# Varying a minibinder against an AraC effector-binding domain protein

The surface this binder covers has two parts. One is a stretch of loops and a short helical segment near the target's N-terminus, offering methionine, proline and valine side chains with a lysine nearby. The other is a helical region where leucine and methionines lie alongside acidic residues. The target is an AraC effector-binding domain-containing protein from Bacillaceae, and the binder is a 71-residue helical miniprotein.

Target sequence: MQSQCQSCGMPLVDEKLLGTEKEGQVSQEYCTYCYGEGEFKQPNLTIKEMIEICVLHLKEDGMGEDEARQMLASFLPSLKRWRKSESIKPVVIEKDAFNVVGVAARTSNANEITAQAKISHLWSAFYEQNVAQQISNQVNRAVTYGLYSDYESDVNGHYTLTLGMEVSAIDEIPEGMEAKSIPAAKYLVFTSEKGPITEVVIKAWQDIWAWFGNSQEERTYTGDFEKYDERCANPNEAQVDIYIAIK

Starting binder: QLRLKFDPGDPIANFAQIADYMGPDATPDEHMKAFHLFLRYDHRMRRAGGNPDDPEVAEAMRAIRRFLAAR

Modelled complex:
Amino acid sequence: MQSQCQSCGMPLVDEKLLGTEKEGQVSQEYCTYCYGEGEFKQPNLTIKEMIEICVLHLKEDGMGEDEARQMLASFLPSLKRWRKSESIKPVVIEKDAFNVVGVAARTSNANEITAQAKISHLWSAFYEQNVAQQISNQVNRAVTYGLYSDYESDVNGHYTLTLGMEVSAIDEIPEGMEAKSIPAAKYLVFTSEKGPITEVVIKAWQDIWAWFGNSQEERTYTGDFEKYDERCANPNEAQVDIYIAIK
Amino acid sequence: QLRLKFDPGDPIANFAQIADYMGPDATPDEHMKAFHLFLRYDHRMRRAGGNPDDPEVAEAMRAIRRFLAAR
């Protein structure tokens, strides 16, 4: 058992402070404030977002904002939840402008933790409506894109998820679908672990957010995407590349 | 009245003293607030080279004592 929560640093001095795993067992690494039922209560937080949340509480208790940020920035990166991003070595790739056609939904990370979540429904629609078979001019029929675009601001604002195929030309767009044009950009490419597809993709995003929280690299928010290829043929042993646009 | 004997080299034991004063009925939210107050104290103590008489360290300690006394 860890001496302190590996998400927030709370000393685990009492059993009631421990979070729970999915089957109800006490967590050996995380407190009940951060973790329950085998999941982080705010699974999409970056280390920067976690710092800002903690700064608000420390400010209420009389700590200056700059003091709080400096203290948290020196402390949180040593914890397991945030430290794992430092072992990841993404590959830099330059990619020309490209187009994606598919089904789209407008959402936010805040919405996706509610009953009004749209992403899982969009994936269901993608398969049930045979979206991939309806799209003309596909560059690679074996590759599906989960494209994040039209960002309102940063990770905290609204964005559009498009599930679809890369196309060499935009001709007729099937009813109910959208076309997205993504500019040429430099990308950091993060490769997920191999395993159950939903788990590895969620984990990869968490690692990406943690990685950027400790990095000098700046995201452009010009279009980011999950690339699903033959490595996803078995959804229980899948591996996915995630492309993040940078300056 | 509150007998807090903090060792700057052992923040886990220091926070355990705070948790002991709060007692078995303390909620996770109360532990979290106590933790944030302790983090401020510990950070200021480190900046002060371990000097408990530093004005900012003393202020942080008063905040901890006030929180514990209000229970």
């Amino acid at each position: 058992m860890q001496s302190q929560c590996q998400s927030c640093g709370m000393p685990l001095v009492d059993e009631k402070l421990l979070g729970t795993e999915k089957e109800g067992q006490v967590s050996q690494e995380y407190c009940t404030y951060c973790y329950g039922e085998g999941e982080f209560k705010q699974p999409n937080l970056t280390i920067k977002e976690m710092i800002e949340i903690c700064v608000l509480h420390l400010k209420e208790d009389g700590m200056g904002e700059d003091e709080a940020r400096q203290m948290l920035a020196s402390f949180l990166p040593s914890l397991k939840r945030w430290r794992k991003s430092e072992s990841i070595k993404p590959v830099v790739i330059e990619k020309d402008a490209f187009n994606v056609v598919g089904v789209a939904a407008r959402t936010s990370n805040a919405n996706e933790i509610t009953a009004q979540a749209k992403i899982s429904h969009l994936w269901s629609a993608f398969y049930e409506q045979n979206v991939a078979q309806q799209i003309s001019n596909q560059v690679n029929r074996a590759v599906t894109y989960g494209l994040y675009s039209d960002y309102e601001s940063d990770v905290n604002g609204h964005y559009t998820l498009t599930l679809g195929m890369e196309v060499s030309a935009i001709d007729e767009i099937p009813e109910g679908m959208e076309a997205k044009s993504i500019p040429a950009a430099k990308y950091l490419v993060f490769t997920s672990e191999k395993g159950p597809i939903t788990e590895v993709v969620i984990k990869a995003w968490q690692d990406i957010w943690a990685w950027f929280g400790n990095s000098q690299e700046e995201r452009t928010y010009t279009g980011d995407f999950e690339k699903y290829d033959e490595r996803c043929a078995n959804p229980n042993e899948a591996q996915v590349d995630i492309y993040i646009a940078i300056k | 009245q509150l007998r807090l004997k903090f060792d700057p080299g052992d923040p886990i034991a220091n926070f355990a003293q705070i948790a002991d004063y709060m007692g078995p009925d303390a909620t996770p939210d109360e532990h979290m607030k106590a933790f944030h107050l302790f983090l401020r104290y510990d950070h200021r103590m480190r900046r002060a080279g371990g000097n408990p008489d530093d004005p900012e360290v003393a202020e942080a300690m008063r905040a901890i004592r006030r929180f514990l006394a209000a229970r």

The binder's first helix rests on the target's N-terminal loop around Pro11 and Val13. Its second helix runs from the target's Met10 and Tyr33 across to Asp61, Glu67 and Met71. All structures and binding changes here come from computer modelling of the interface, and none is measured. Each round mutates the working design, meaning the best variant so far.

## Round 1: A26D

The binder's Ala26 lies in the loop between the first two helices, where its backbone hydrogen-bonds to the target's Lys16. With aspartate here, predicted binding is about the same, and the mutation is not kept.

Asp26 makes no steady contact, and the binder's Pro24 also loses its backbone bond to Lys16, while its Met22 gains one. Elsewhere, binder Ala16 picks up target Val13, and binder Arg40 loses its bond to target Gly62. These gains and losses may simply cancel.

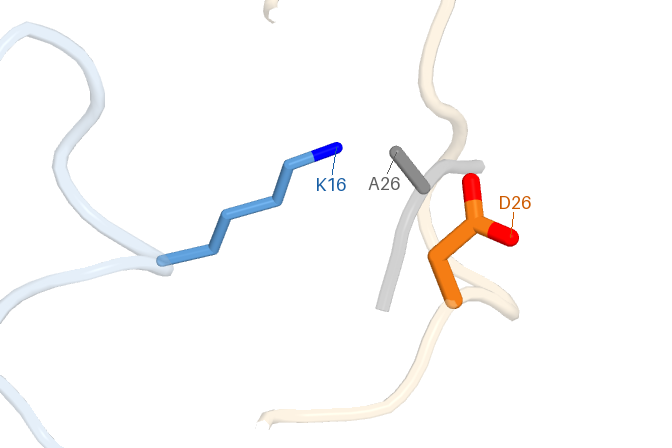
A26D beside the target's Lys16, with the old side chain in gray, the new one in orange and the target in blue. Only one of the repeated predictions is pictured each time, with dashes for its possible hydrogen bonds; the description keeps to bonds found in a majority of the models.

## Round 2: H43L

His43, on the binder's second helix, lies against the target's Glu67 and Met71. The leucine variant is predicted to bind more weakly, so histidine stays.

The variant cannot be placed on the target with confidence, so its contacts are unknown. Plausibly, a polar ring suits a spot between a carboxylate and a methionine better than a pure hydrocarbon does.

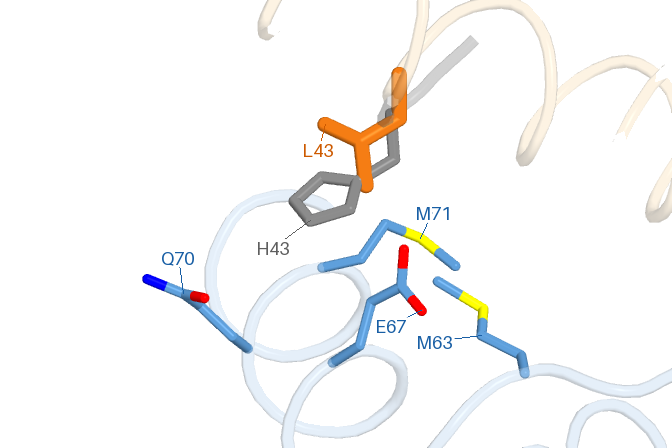
H43L laid onto the earlier design's pose, with the target's Met63, Glu67, Gln70 and Met71.

## Round 3: D25Q

The binder's loop residue Asp25 only grazes the target's Lys16. Glutamine leaves predicted binding essentially unchanged and is not adopted. Its contact with the lysine is just as marginal, which suggests that the negative charge contributes little.

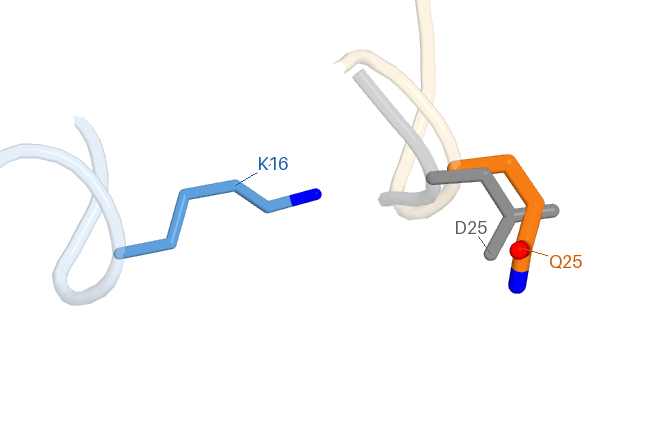
D25Q near the target's Lys16.

## Round 4: A26G

This mutation removes the methyl group of binder Ala26, whose backbone bonds to the target's Lys16. The variant is expected to bind about as well as the working design, which keeps alanine. Glycine retains the hydrogen bond, as one might expect of a main-chain interaction.

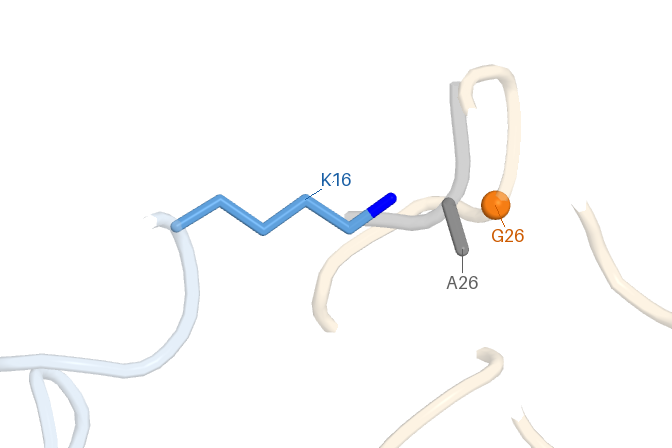
A26G with the target's Lys16.

## Round 5: G9D+M61L

Gly9 sits in a binder loop and Met61 in the binder's third helix, neither in steady contact with the target. Together the mutations make no appreciable difference to predicted binding, and both are dropped.

The new residues also stay out of the interface. Farther off, binder Leu39 gains contact with target Phe75, while binder Arg40 loses its bond to the backbone of target Gly62.

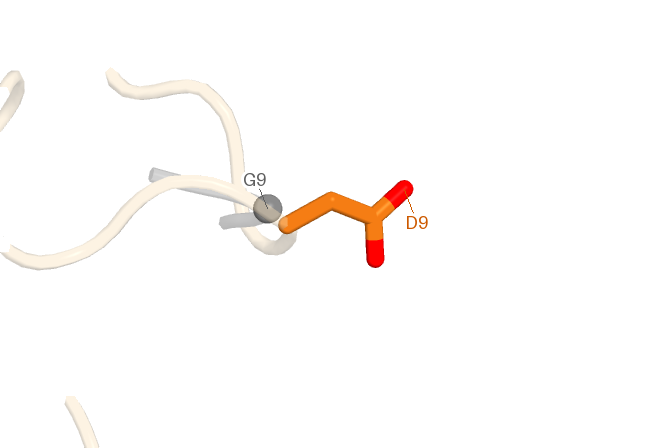
G9D, with no target residue close enough to draw.

## Round 6: M32L

Met32, on the binder's second helix, nestles against the target's Met10 and Tyr33. The leucine variant is a comparable predicted binder, and methionine remains. Leucine reaches the same two partners, so this patch seems to accept either hydrophobic shape.

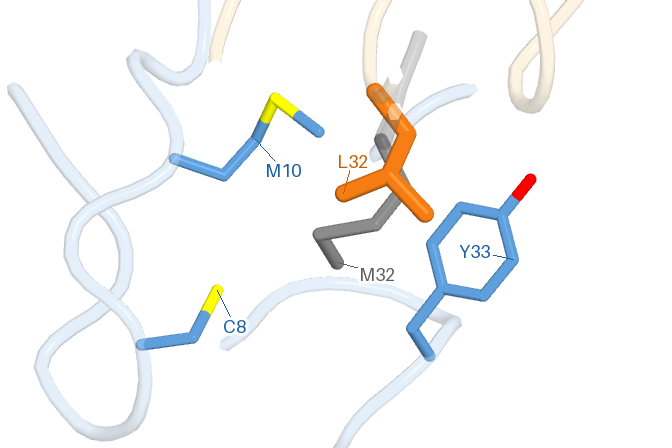
M32L among the target's Cys8, Met10 and Tyr33.

## Round 7: D10N

The binder's Asp10 is a loop residue with no lasting target contact. Converting it to the amide leaves predicted binding where it was, and the working design stands. Asn10 finds no steady partner either, so the charge here probably matters little.

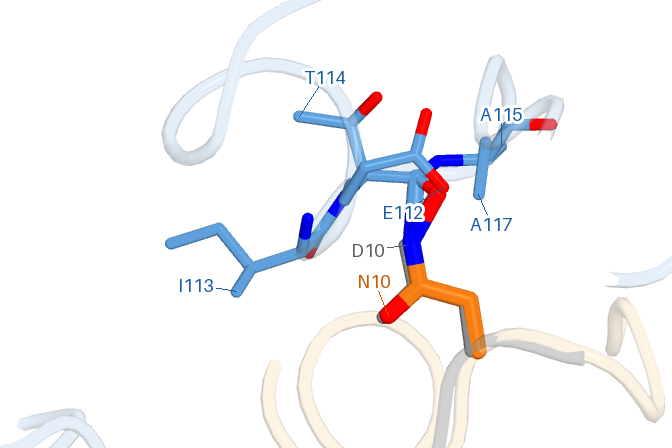
D10N with the old binder laid onto the new pose, showing the target's Glu112, Ile113, Thr114, Ala115 and Ala117.

## Round 8: F6W

Phe6 lies in the binder's N-terminal loop and has no steady contact with the target. The tryptophan variant is predicted to bind more tightly and becomes the working design.

Trp6 does not engage the target either, so the contacts do not explain the gain. The larger ring might help settle the binder's own fold, but that is conjecture.

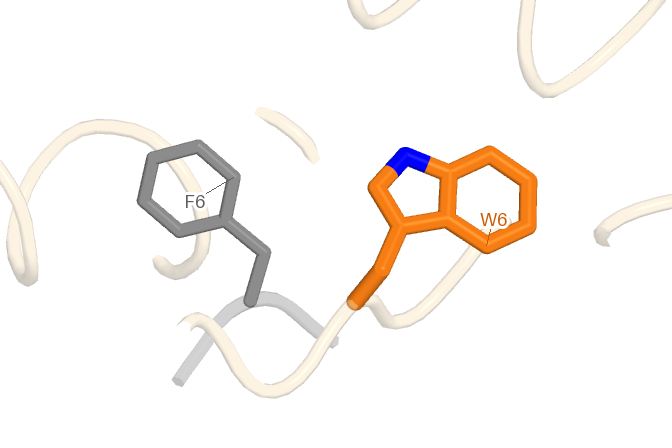
F6W, with no target residue near enough to be shown.

## Round 9: L39Q

Leu39, midway along the binder's second helix, packs against the target's Leu58 and Met71. Glutamine here is predicted to stabilize the complex, and it is carried forward with Trp6.

Gln39 touches the same two residues, so no new partner accounts for the result. One possibility is that the site is partly exposed, letting glutamine's methylenes pack while its amide stays solvated.

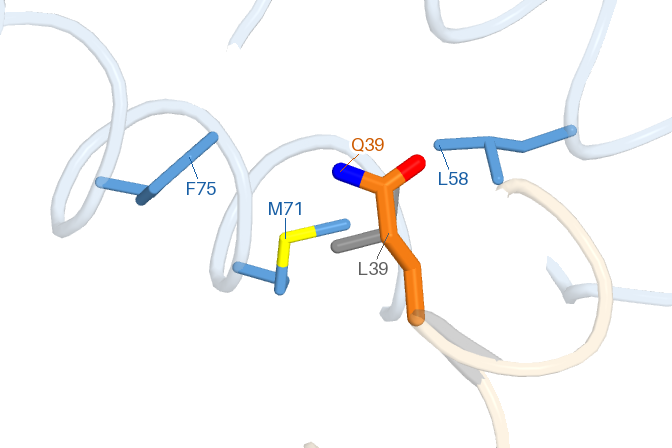
L39Q with the old binder laid onto the new pose, beside the target's Leu58, Met71 and Phe75.

## Round 10: Q39M

Methionine now replaces the binder's Gln39, which rests on the target's Leu58 and Met71. Predicted binding is weaker, and glutamine is retained.

Met39 keeps only the Met71 contact. A helical turn away, binder His36 loses both its packing and its hydrogen bond with target Asp61, although binder Arg40 gains a bond to that residue's backbone. Since leucine and methionine both trail glutamine, the position may prefer a polar tip despite its hydrophobic neighbours.

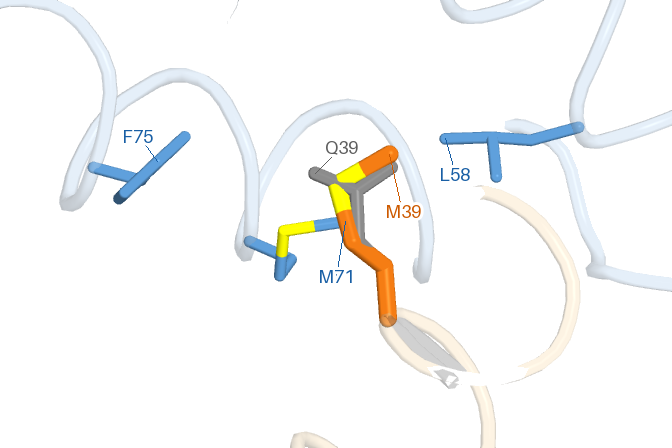
Q39M next to the target's Leu58, Met71 and Phe75.

## Round 11: D29Y+R40F

Both mutations put aromatic rings on the binder's second helix. Asp29 hydrogen-bonds to the target's Tyr33 through backbone and side chain, while Arg40 bonds to the backbone of target Gly62 and lies against Gly62 and Met63. The double mutant is expected to be a far weaker binder and is set aside.

No reliable pose emerges. Losing hydrogen-bonding side chains at two separate points is a likely cause, but the effect cannot be divided between the mutations.

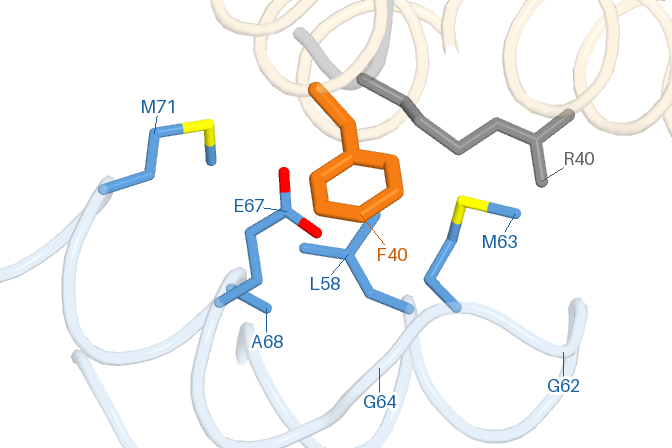
R40F with nearby target residues including Leu58, Gly62, Met63, Glu67 and Met71.

## Round 12: D29A+Q39F

Here the binder's Asp29, bonded to target Tyr33, becomes alanine, and its Gln39, against target Leu58 and Met71, becomes phenylalanine. The pair is predicted to destabilize the complex severely, and neither mutation is kept.

Again the modelled placement is too uncertain to read. Alanine cannot make aspartate's side-chain bond, and phenylalanine may be too bulky or too nonpolar for its site. Either or both could be responsible.

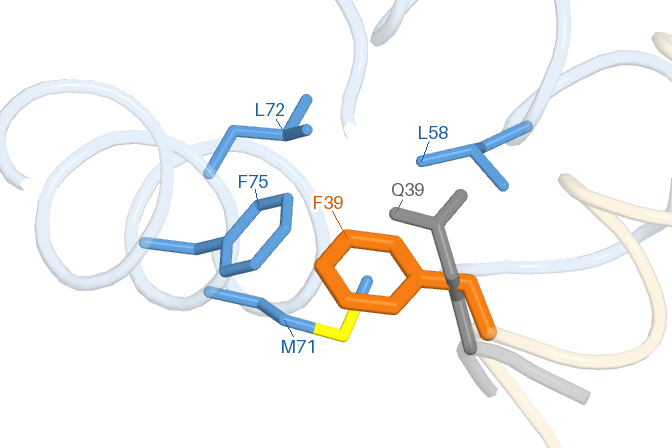
Q39F with the target's Leu58, Met71, Leu72 and Phe75.

## Round 13: P24I

The binder's Pro24, in the loop after the first helix, makes a backbone hydrogen bond to the target's Lys16. The isoleucine variant is a poorer predicted binder, so proline stays.

Ile24 makes the same bond, leaving the loss unexplained by contacts. Proline's restricted backbone may help hold the loop in its bound shape.

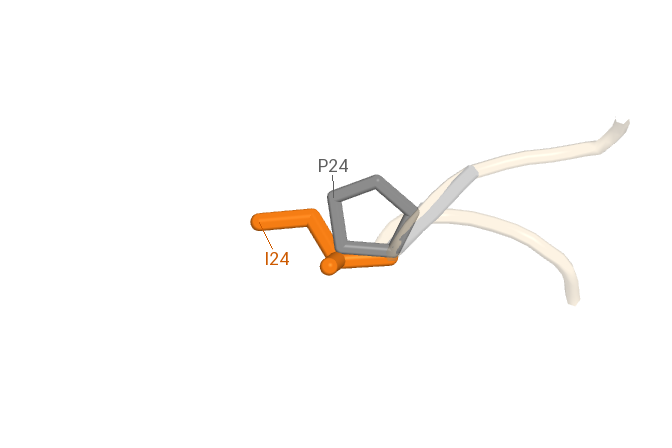
P24I, with no target residue within drawing distance.

## Round 14: R47K

Arg47, late in the binder's second helix, forms a salt bridge with the target's Glu67. With lysine, predicted binding is little changed, and the working design keeps arginine.

Lys47 has no steady target contact, so this bridge appears dispensable. Perhaps the binder's Arg44, also a partner of Glu67, is enough to satisfy the carboxylate.

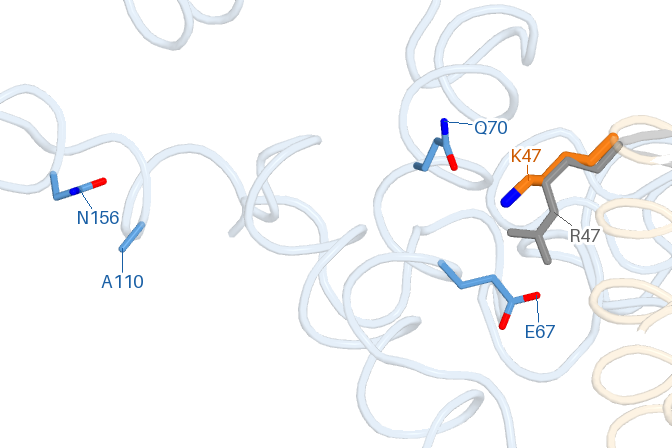
R47K with the target's Glu67, Gln70, Ala110 and Asn156.

## Round 15: A16R+H36R

Ala16, on the binder's first helix, just brushes the target's Gln2 and Val13. His36, on the second, packs against the target's His57, Leu58 and Asp61 and hydrogen-bonds to Asp61. With arginine at both positions, the variant is predicted to bind more tightly and becomes the working design.

Arg16 now rests on Val13, while Arg36 keeps His57 and Leu58 and forms a salt bridge with Asp61. Binder Arg47 adds packing against target Glu67, and binder Gln39 loses touch with Leu58. Arginine's aliphatic stem and charged tip plausibly suit this mixed surface, but neither mutation is tested alone, so the credit belongs to the pair.

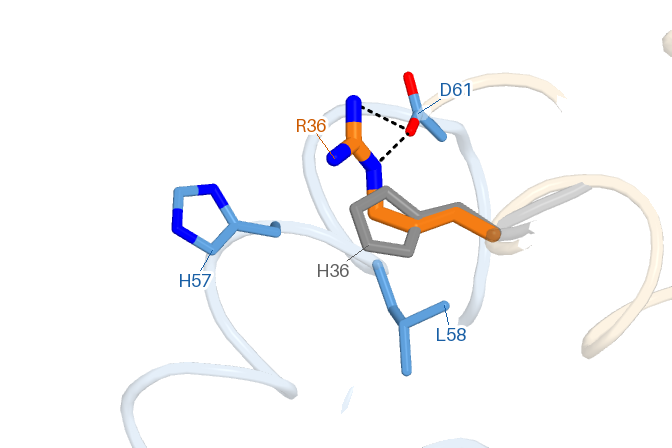
H36R beside the target's His57, Leu58 and Asp61.

## The final design: F6W+A16R+H36R+L39Q

The best design of the series carries these four mutations. It is predicted to bind far more tightly than the starting binder, and its interface is modelled with confidence.

Final binder: QLRLKWDPGDPIANFRQIADYMGPDATPDEHMKAFRLFQRYDHRMRRAGGNPDDPEVAEAMRAIRRFLAAR

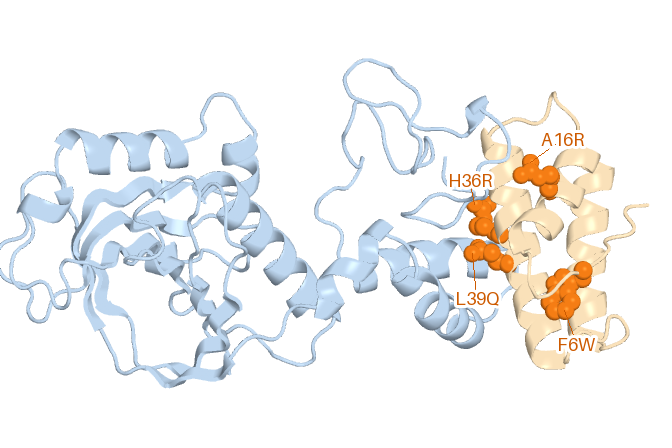
The whole final complex, with the target in pale blue, the binder in pale orange and the side chains that differ from the start as orange spheres.

## What this target wants from a binder

Over the target's N-terminal patch, the predictions favor a largely hydrophobic face. The binder's Ile12, Phe15, His31, Met32 and Phe35 together cover the target's Met10, Pro11, Val13, Leu17 and Tyr33. Of these binder positions only 32 is varied, and leucine serves about as well as methionine. The adjoining binder loop holds target Lys16 through its backbone, with proline preferred to isoleucine at 24 and some latitude at 25 and 26.

Over the acidic helical region, the predictions favor polar or basic side chains that can also pack. The binder's Lys33 and Arg36 pair with target Asp61, its Arg40 bonds to the neighbouring backbone, and its Arg44 and Arg47 meet target Glu67, though the bridge from 47 seems optional. Glutamine is preferred at binder position 39 and histidine at 43. Arginines at 16 and 36 are favored as a pair, as is tryptophan at 6 on its own, despite having no steady target contact.

The predictions argue against making the second helix greasier. Leucine at 43 and leucine or methionine at 39 all give weaker predicted binding than the polar alternatives. The largest predicted losses come from replacing the binder's Asp29 while also putting phenylalanine at 39 or 40.